Engineer: The target is an HMA domain-containing protein from Clostridiaceae.

Target sequence: MKSSIKIIGMKTSEDIKKIKNAVASNTGVVACEINKEKGEVSIIYDDYFSKLDKIIDSIELLGYTVV

Starting nanobody, numbered sequentially along the chain: EVQLQASGGGLVQAGGSLRLSCAASGRTFGLSRMAWFRQAPGKEREFVTAISWSDGSTSYTDSVKGRFTISRDNAKNTVYLEMNSLKPEDTAVYYCATHRYERDSEGNLIISEYYWGQGTQVTVSS

Computed backbone of the complex, before any changes:
Amino acid sequence: MKSSIKIIGMKTSEDIKKIKNAVASNTGVVACEINKEKGEVSIIYDDYFSKLDKIIDSIELLGYTVV
Amino acid sequence: EVQLQASGGGLVQAGGSLRLSCAASGRTFGLSRMAWFRQAPGKEREFVTAISWSDGSTSYTDSVKGRFTISRDNAKNTVYLEMNSLKPEDTAVYYCATHRYERDSEGNLIISEYYWGQGTQVTVSS
Repeated sequence: MKSSIKIIGMKTSEDIKKIKNAVASNTGVVACEINKEKGEVSIIYDDYFSKLDKIIDSIELLGYTVV
Repeated sequence: EVQLQASGGGLVQAGGSLRLSCAASGRTFGLSRMAWFRQAPGKEREFVTAISWSDGSTSYTDSVKGRFTISRDNAKNTVYLEMNSLKPEDTAVYYCATHRYERDSEGNLIISEYYWGQGTQVTVSS
């Protein structure tokens, strides 16, 4: 499964690191790429193990907003 | 199109309780995640809690764990937030939100529609 989501509040390289770590902590995530300029996160994951809802939860719990 | 109606806010003393409701109407089939956010005066909007339809799982921000409970009534397309042991720092406008997923032409799962309710004010006095 591939997903692309936009994030508000991702401004610094530390923000990118935190978001990548939170996404990668979800079981079944294979890859995570971030386009800082567009505020976009591209995720490859096995949807048997992870759902996009939970990946979004993990990002928003850090204080970023998914749109 | 989906409309979200948030209600149940009010003024309450510290230690008190409130129950918020977010009723969804319109094209409600296929909504996947219902969430509550809050925005205190002079602060950015923050995530509070969410409930996922796919497995019924919930998430809570740390400051509300053990005090707030999110639930859903499928027959009424309504999500509830029971707030107990309220503190002055819980004072905020509370918003509910939901979204819908869609596949784009490349097969990616994307968020295709966002819906935000109007806010309901919660004020907790000391």

All structures and binding outcomes here are computed predictions, not measurements.

For the first step, is p.Tyr101Leu in CDR3 expected to bind the target worse?

Analyst: Yes, worse. The binder's Tyr101 lies against Leu52, Asp53 and Ile56 of a target helix and hydrogen-bonds to Asp53. Leucine is shorter, has no hydroxyl and only grazes Leu52, which may explain the decline. The starting design remains the incumbent.

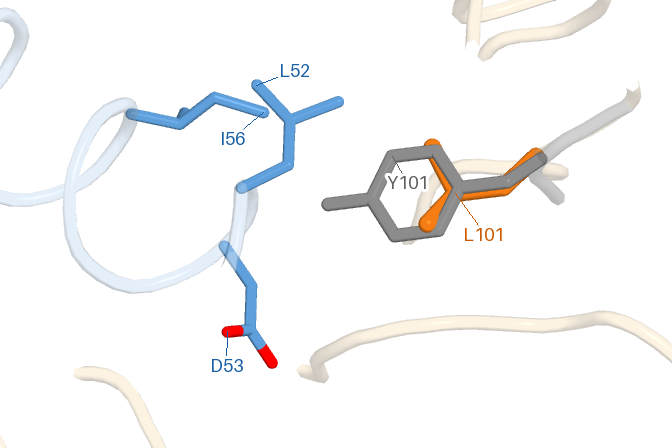
p.Tyr101Leu beside target Leu52, Asp53 and Ile56, with the old side chain gray, the new one orange and target residues blue. Each close-up shows one of several predicted models, with close polar atoms joined by dashes; the text counts only contacts that most of the models share.

Engineer: Does p.Ser32Asn in CDR1 make a better or a worse predicted binder?

Analyst: A better one, and it becomes the incumbent. Serine and asparagine both just brush the target's Asp53. Elsewhere, the binder's His99 gains a hydrogen bond to the backbone of target Val66, so the benefit may be indirect.

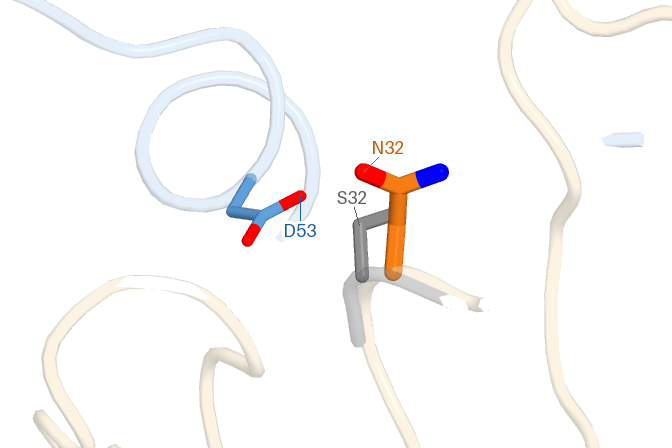
p.Ser32Asn beside target Asp53.

Engineer: What happens to predicted binding with p.Ser52Lys in CDR2?

Analyst: It decreases sharply. The binder's Ser52 nestles against target Asp53 and hydrogen-bonds to it, whereas the lysine variant cannot be placed reliably on the target. A positive charge might seem to suit aspartate, but the long side chain probably lacks room. Serine stays.

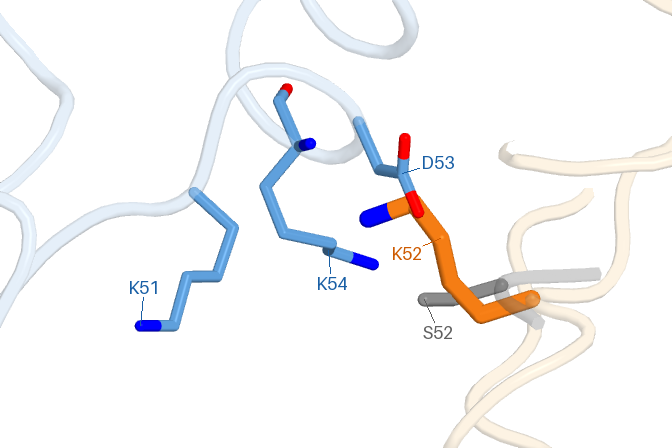
p.Ser52Lys, laid onto the earlier design's pose, near target Lys51, Asp53 and Lys54.

Engineer: After p.Arg103Leu and p.Leu109Glu, both in CDR3, is modelled binding more or less avid?

Analyst: Much less avid, so neither is kept. In the incumbent, Arg103 rests on the target's Met1. Leu109 pairs its backbone with the target's first strand at Lys2 and Ser3, while its side chain touches Leu52. The variant has no dependable bound structure. A charge beside that leucine could be costly, but the two changes cannot be separated.

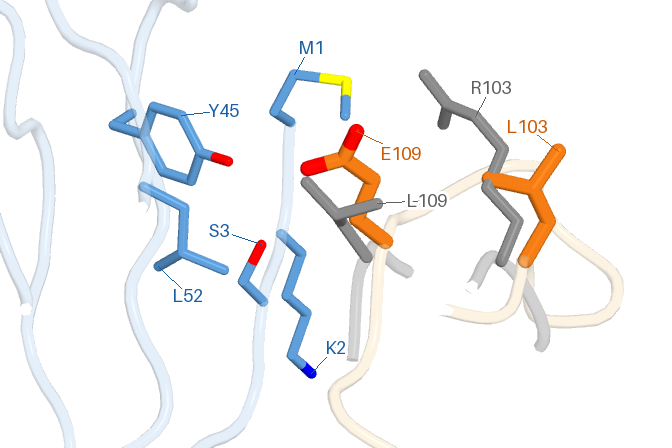
p.Arg103Leu and p.Leu109Glu near target Met1, Lys2, Ser3 and Leu52.

Engineer: Is predicted binding enhanced by p.Arg33Asn in CDR1 together with p.Tyr101Gly?

Analyst: No, greatly diminished, and the incumbent stands. The binder's Arg33 lies across target Asp53 and Ile56 and forms salt bridges with Asp57 and Glu60. Asparagine has neither the reach nor the charge for that, and glycine removes the Tyr101 ring from the same helix. No credible complex emerges, and either loss could be responsible.

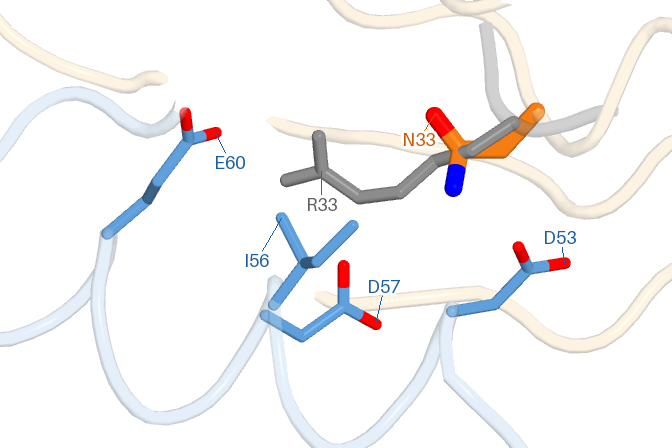
p.Arg33Asn, laid onto the earlier design's pose, near target Asp53, Ile56, Asp57 and Glu60.

Engineer: Is the p.Leu109Pro variant expected to bind worse?

Analyst: Yes, far worse, and it is dropped. Its position on the target is uncertain. Proline has no backbone NH and restricts the chain's shape, so it plausibly disrupts the pairing that Leu109 makes with the target strand at Lys2 and Ser3.

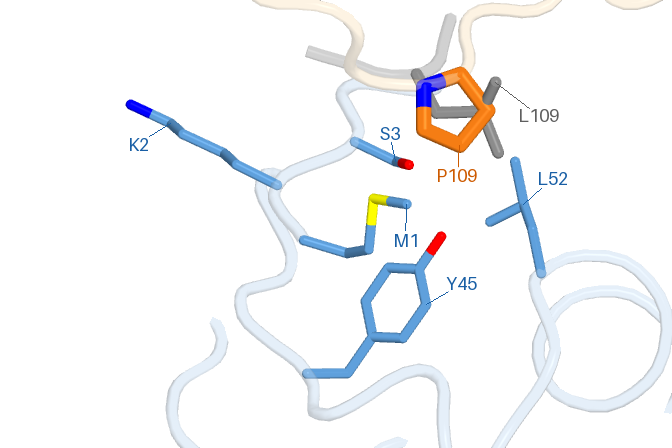
p.Leu109Pro near target Lys2, Ser3 and Leu52.

Engineer: Does p.Tyr114Lys in CDR3 give a better or a worse binder in the predictions?

Analyst: A better binder, and the new incumbent. Tyrosine leans on the target's Val67. Lysine instead forms a salt bridge with Glu60 and hydrogen-bonds to the backbone of Val66, a bond the binder's His99 now gives up. A flexible, positive side chain appears to suit this spot between the acidic helix and the target's tail.

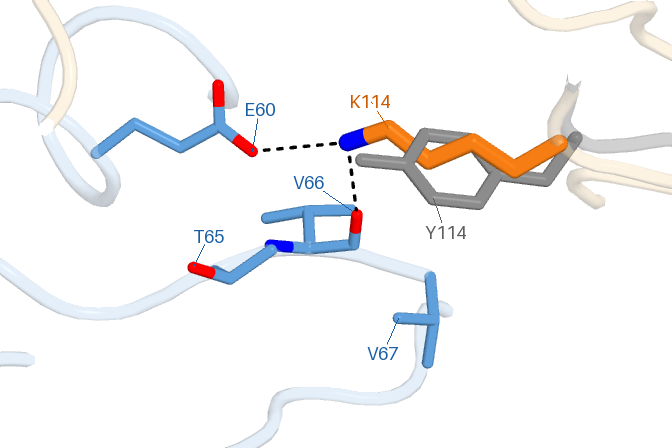
p.Tyr114Lys near target Glu60, Thr65, Val66 and Val67.

Engineer: Suppose p.Tyr101Asp comes next. What happens to modelled binding?

Analyst: It stays about level, so Tyr101 is retained. Aspartate loses the tyrosine's hold on target Leu52, Asp53 and Ile56. Meanwhile the binder's Arg33 settles against Asp57, and target Lys54 trades hydrogen bonds with binder Thr58 and Ser59 for one with Ser57 and a salt bridge with Asp55. That rearrangement may compensate. The ring seems dispensable here, although the leucine swap hurt an earlier design.

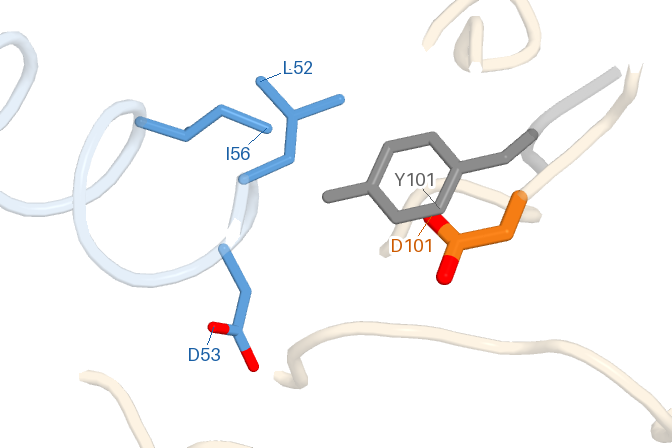
p.Tyr101Asp near target Leu52, Asp53 and Ile56.

Engineer: With p.Trp53Leu in CDR2 plus p.Leu109Gly, is predicted binding more or less avid?

Analyst: Far less avid, and both are discarded. The binder's Trp53 only skims target Asp53, and leucine makes no lasting contact. Gly109 still pairs with target Lys2 and Ser4, but loses the bond to Ser3 and the packing on Leu52. The binder's Ile111 also shifts from Val67 to Ile56. This step alone cannot assign the blame.

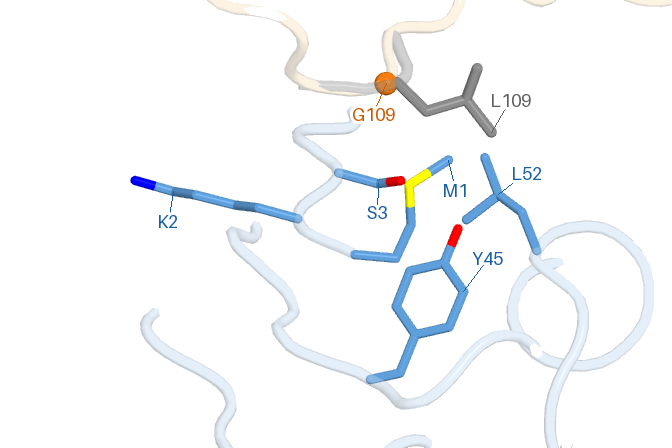
p.Leu109Gly near target Lys2, Ser3 and Leu52.

Engineer: Do p.Ala50His and p.Ser59Lys, both in CDR2, enhance predicted binding?

Analyst: No, it is severely diminished, so the incumbent holds. The binder's Ala50 sits just within reach of target Asp57, while Ser59 hydrogen-bonds to Lys54 and Asp57. The variant finds no convincing placement. Bulkier side chains may crowd the helix, and the new lysine could also repel Lys54.

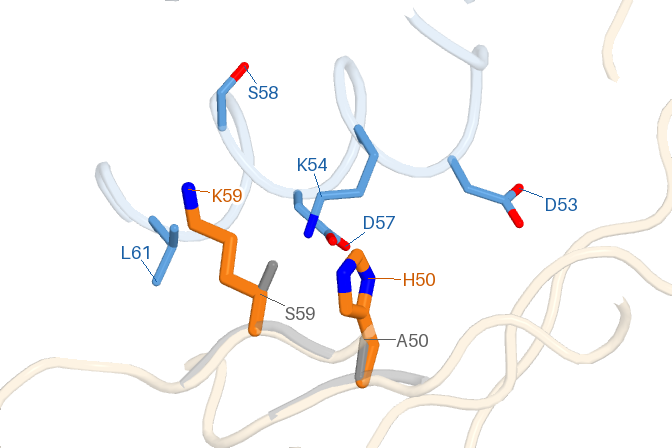
p.Ala50His and p.Ser59Lys, laid onto the earlier design's pose, near target Lys54, Asp57 and Leu61.

Engineer: Is a variant with p.Asn32Ser and p.Trp53Leu expected to bind worse?

Analyst: No, about equally, and it is not adopted. Binder residue 32 still grazes target Asp53, residue 53 loses its faint touch there, and Thr58 loses a backbone hydrogen bond to target Lys54. Neither Asn32 nor Trp53 looks essential in this setting, although the changes could offset each other.

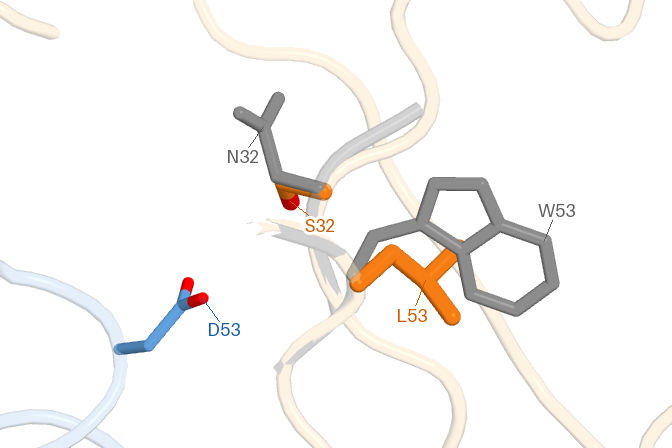
p.Asn32Ser and p.Trp53Leu near target Asp53.

Engineer: Does p.Leu109Gly by itself make a better or a worse predicted binder?

Analyst: A much worse one, so Leu109 stays. The backbone bonds to target Lys2, Ser3 and Ser4 all survive, but the side-chain contact with Leu52 goes, and the binder's Ile111 leaves Val67. Lost packing or a looser loop may be the cost in this design. Glycine alone could therefore account for the decline when it was paired with p.Trp53Leu.

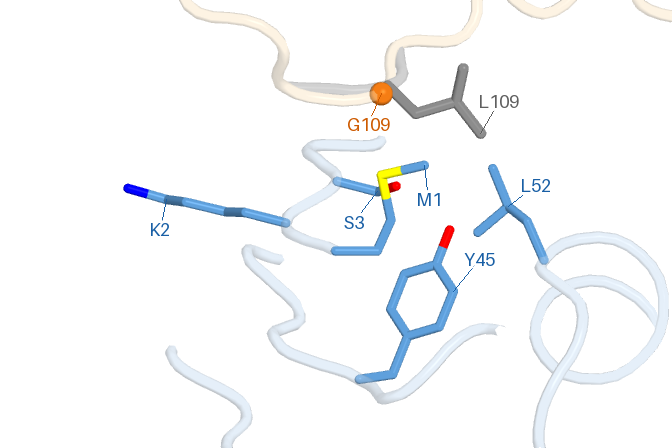
p.Leu109Gly near target Lys2, Ser3 and Leu52.

Engineer: What does p.Glu106Tyr in CDR3 do to computed binding?

Analyst: Binding stays put, as does the incumbent. Neither glutamate nor tyrosine engages the target steadily, which probably explains why such different chemistry matters so little. The binder's Thr58 loses its backbone bond to target Lys54 at no evident cost.

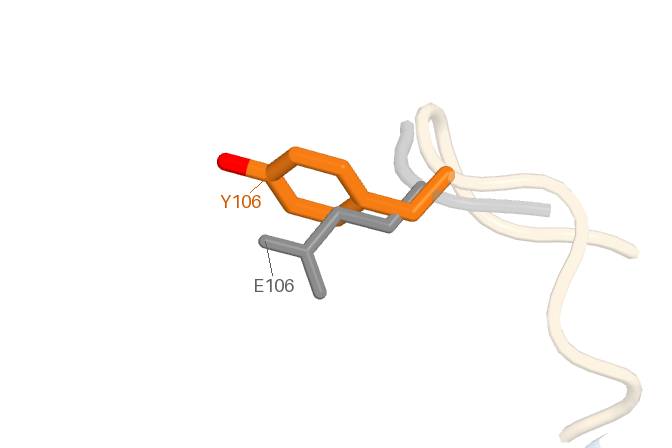
p.Glu106Tyr, with no target residue close enough to be drawn.

Engineer: After p.Thr58Asp in CDR2 and p.Lys114Tyr, is modelled binding more or less avid?

Analyst: Less avid, it seems, and neither is carried forward. Asp58 keeps threonine's backbone hydrogen bond to target Lys54. Tyr114 gives up the salt bridge with Glu60 and the bond to Val66, and merely brushes Thr65 and Val66. That fits the earlier gain from lysine, though Asp58 may also contribute.

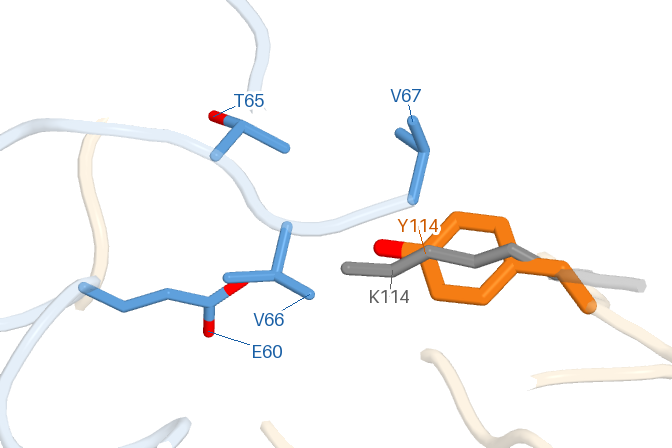
p.Lys114Tyr near target Glu60, Thr65, Val66 and Val67.

Engineer: Is predicted binding enhanced by p.Tyr101Arg with p.Leu109Tyr?

Analyst: No, it is heavily diminished, and both are rejected. The changes replace Tyr101 on the target helix and Leu109 between the strand and Leu52, leaving no trustworthy arrangement of the complex. Tyrosine may be too bulky at 109, or arginine may fit poorly by Leu52 and Ile56, but neither is isolated.

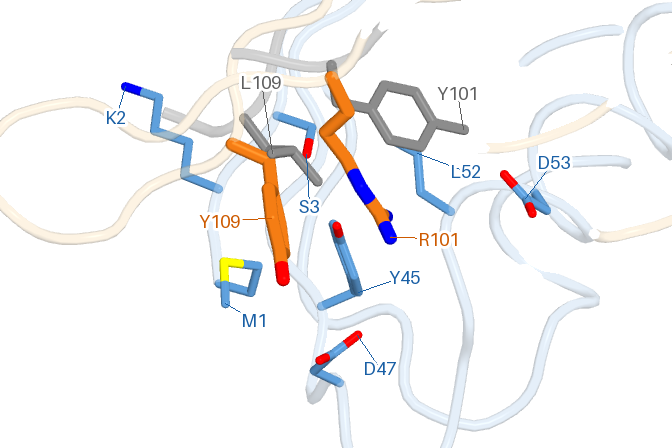
p.Tyr101Arg and p.Leu109Tyr near target Met1, Lys2, Leu52 and Asp53.

Engineer: Is the variant with p.Ala50Lys and p.Ser59His expected to bind worse?

Analyst: Yes, far worse, so alanine and serine remain. Both originals face target Asp57, with Ser59 also bonding to Lys54, and the variant's binding mode is unresolved. Lysine and histidine have now fared badly in both arrangements, suggesting that at least one of these positions has little room.

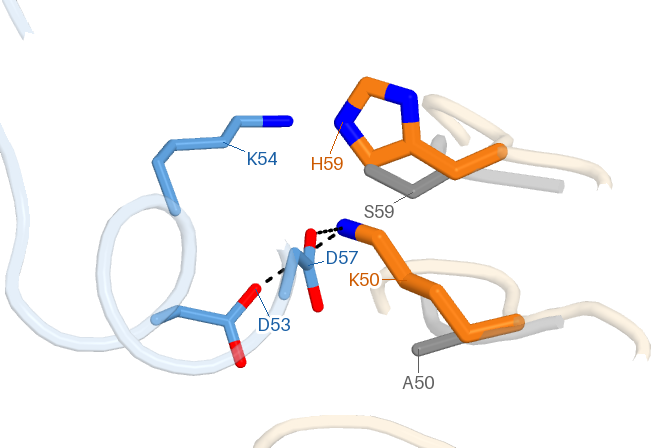
p.Ala50Lys and p.Ser59His near target Asp53, Lys54 and Asp57.

Engineer: Do p.Leu31Ile in CDR1 and p.Leu109Gly make a better or a worse predicted binder?

Analyst: A better binder, and both enter the incumbent. Residue 31 has no stable target contact before or after. Gly109 keeps backbone bonds to target Lys2 and Ser3 but loses Ser4 and Leu52. The binder's Asn32, Arg33 and Phe37 gain packing on target Asp53, Asp57 and Thr65 respectively, while its Ser52 lets go of Asp53 and its Thr58 of Lys54.

Since glycine alone is strongly unfavorable, Ile31 makes the difference in this pairing. It may reshape CDR1 and reseat the binder, though the contacts do not show how, and Ile31 is untested with Leu109.

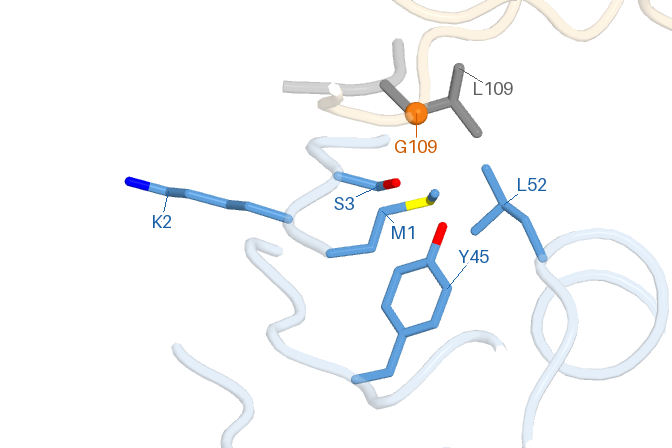
p.Leu109Gly near target Lys2, Ser3 and Leu52.

Engineer: What happens to modelled binding with p.Asn32Pro?

Analyst: It decreases steeply, and Asn32 is kept. Proline still rests against target Asp53, but the binder's Asp55 loses its packing on Lys54, and its Ile111 comes away from Ile5. A stiffened CDR1 might shift the wider interface, as the local contact does not explain the drop.

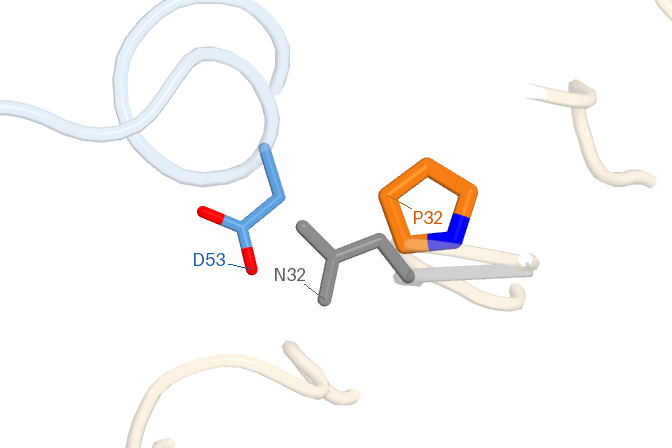
p.Asn32Pro beside target Asp53.

Engineer: After p.Asn32His and p.Ala35His, both in CDR1, is predicted binding more or less avid?

Analyst: Much less avid, leaving the incumbent unchanged. The binder's Asn32 sits against target Asp53 and its Ala35 is just in range of Glu60, but with the histidines no reliable complex appears. Either ring might crowd the interface or disturb the nanobody's own packing.

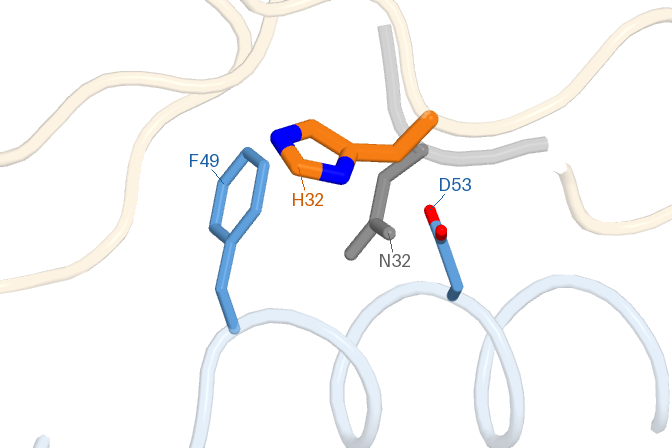
p.Asn32His near target Phe49 and Asp53.

Engineer: Which design is best overall?

Analyst: The one carrying p.Leu31Ile, p.Ser32Asn, p.Leu109Gly and p.Tyr114Lys. It is predicted to bind far better than the starting design, with a confidently modelled interface.

Final sequence: EVQLQASGGGLVQAGGSLRLSCAASGRTFGINRMAWFRQAPGKEREFVTAISWSDGSTSYTDSVKGRFTISRDNAKNTVYLEMNSLKPEDTAVYYCATHRYERDSEGNGIISEKYWGQGTQVTVSS

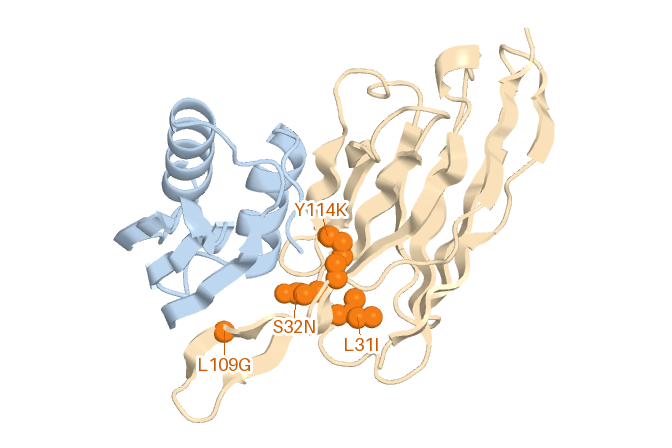
The whole final complex, with the target pale blue, the binder pale orange and side chains that differ from the start as orange spheres.

Engineer: What does this target want from a binder?

Analyst: The predictions favor long, positive side chains facing its acidic helix: binder Arg33 for target Asp57 and Glu60, and Lys114 for Glu60 and the Val66 backbone. Small CDR2 residues suit the close approach to that helix, with binder Ser54 bonding to Asp53, Ser59 to Asp57, and Ser57 and Asp55 engaging Lys54.

They also favor a CDR3 backbone that pairs with target Lys2 and Ser3 through position 109, supported by nonpolar packing. In the final design, binder Ile111 covers Ile5, Leu52 and Ile56, and framework Phe47 meets Glu60 and Leu61. Tyr101 also covers Leu52 and Ile56, though it can be replaced in some settings.

They disfavor lysine at binder position 52, bulky pairs at 50 and 59 or at 32 and 35, and proline at 32 or 109. Glycine at 109 is favored only alongside Ile31, so a change is best judged in the design that will carry it.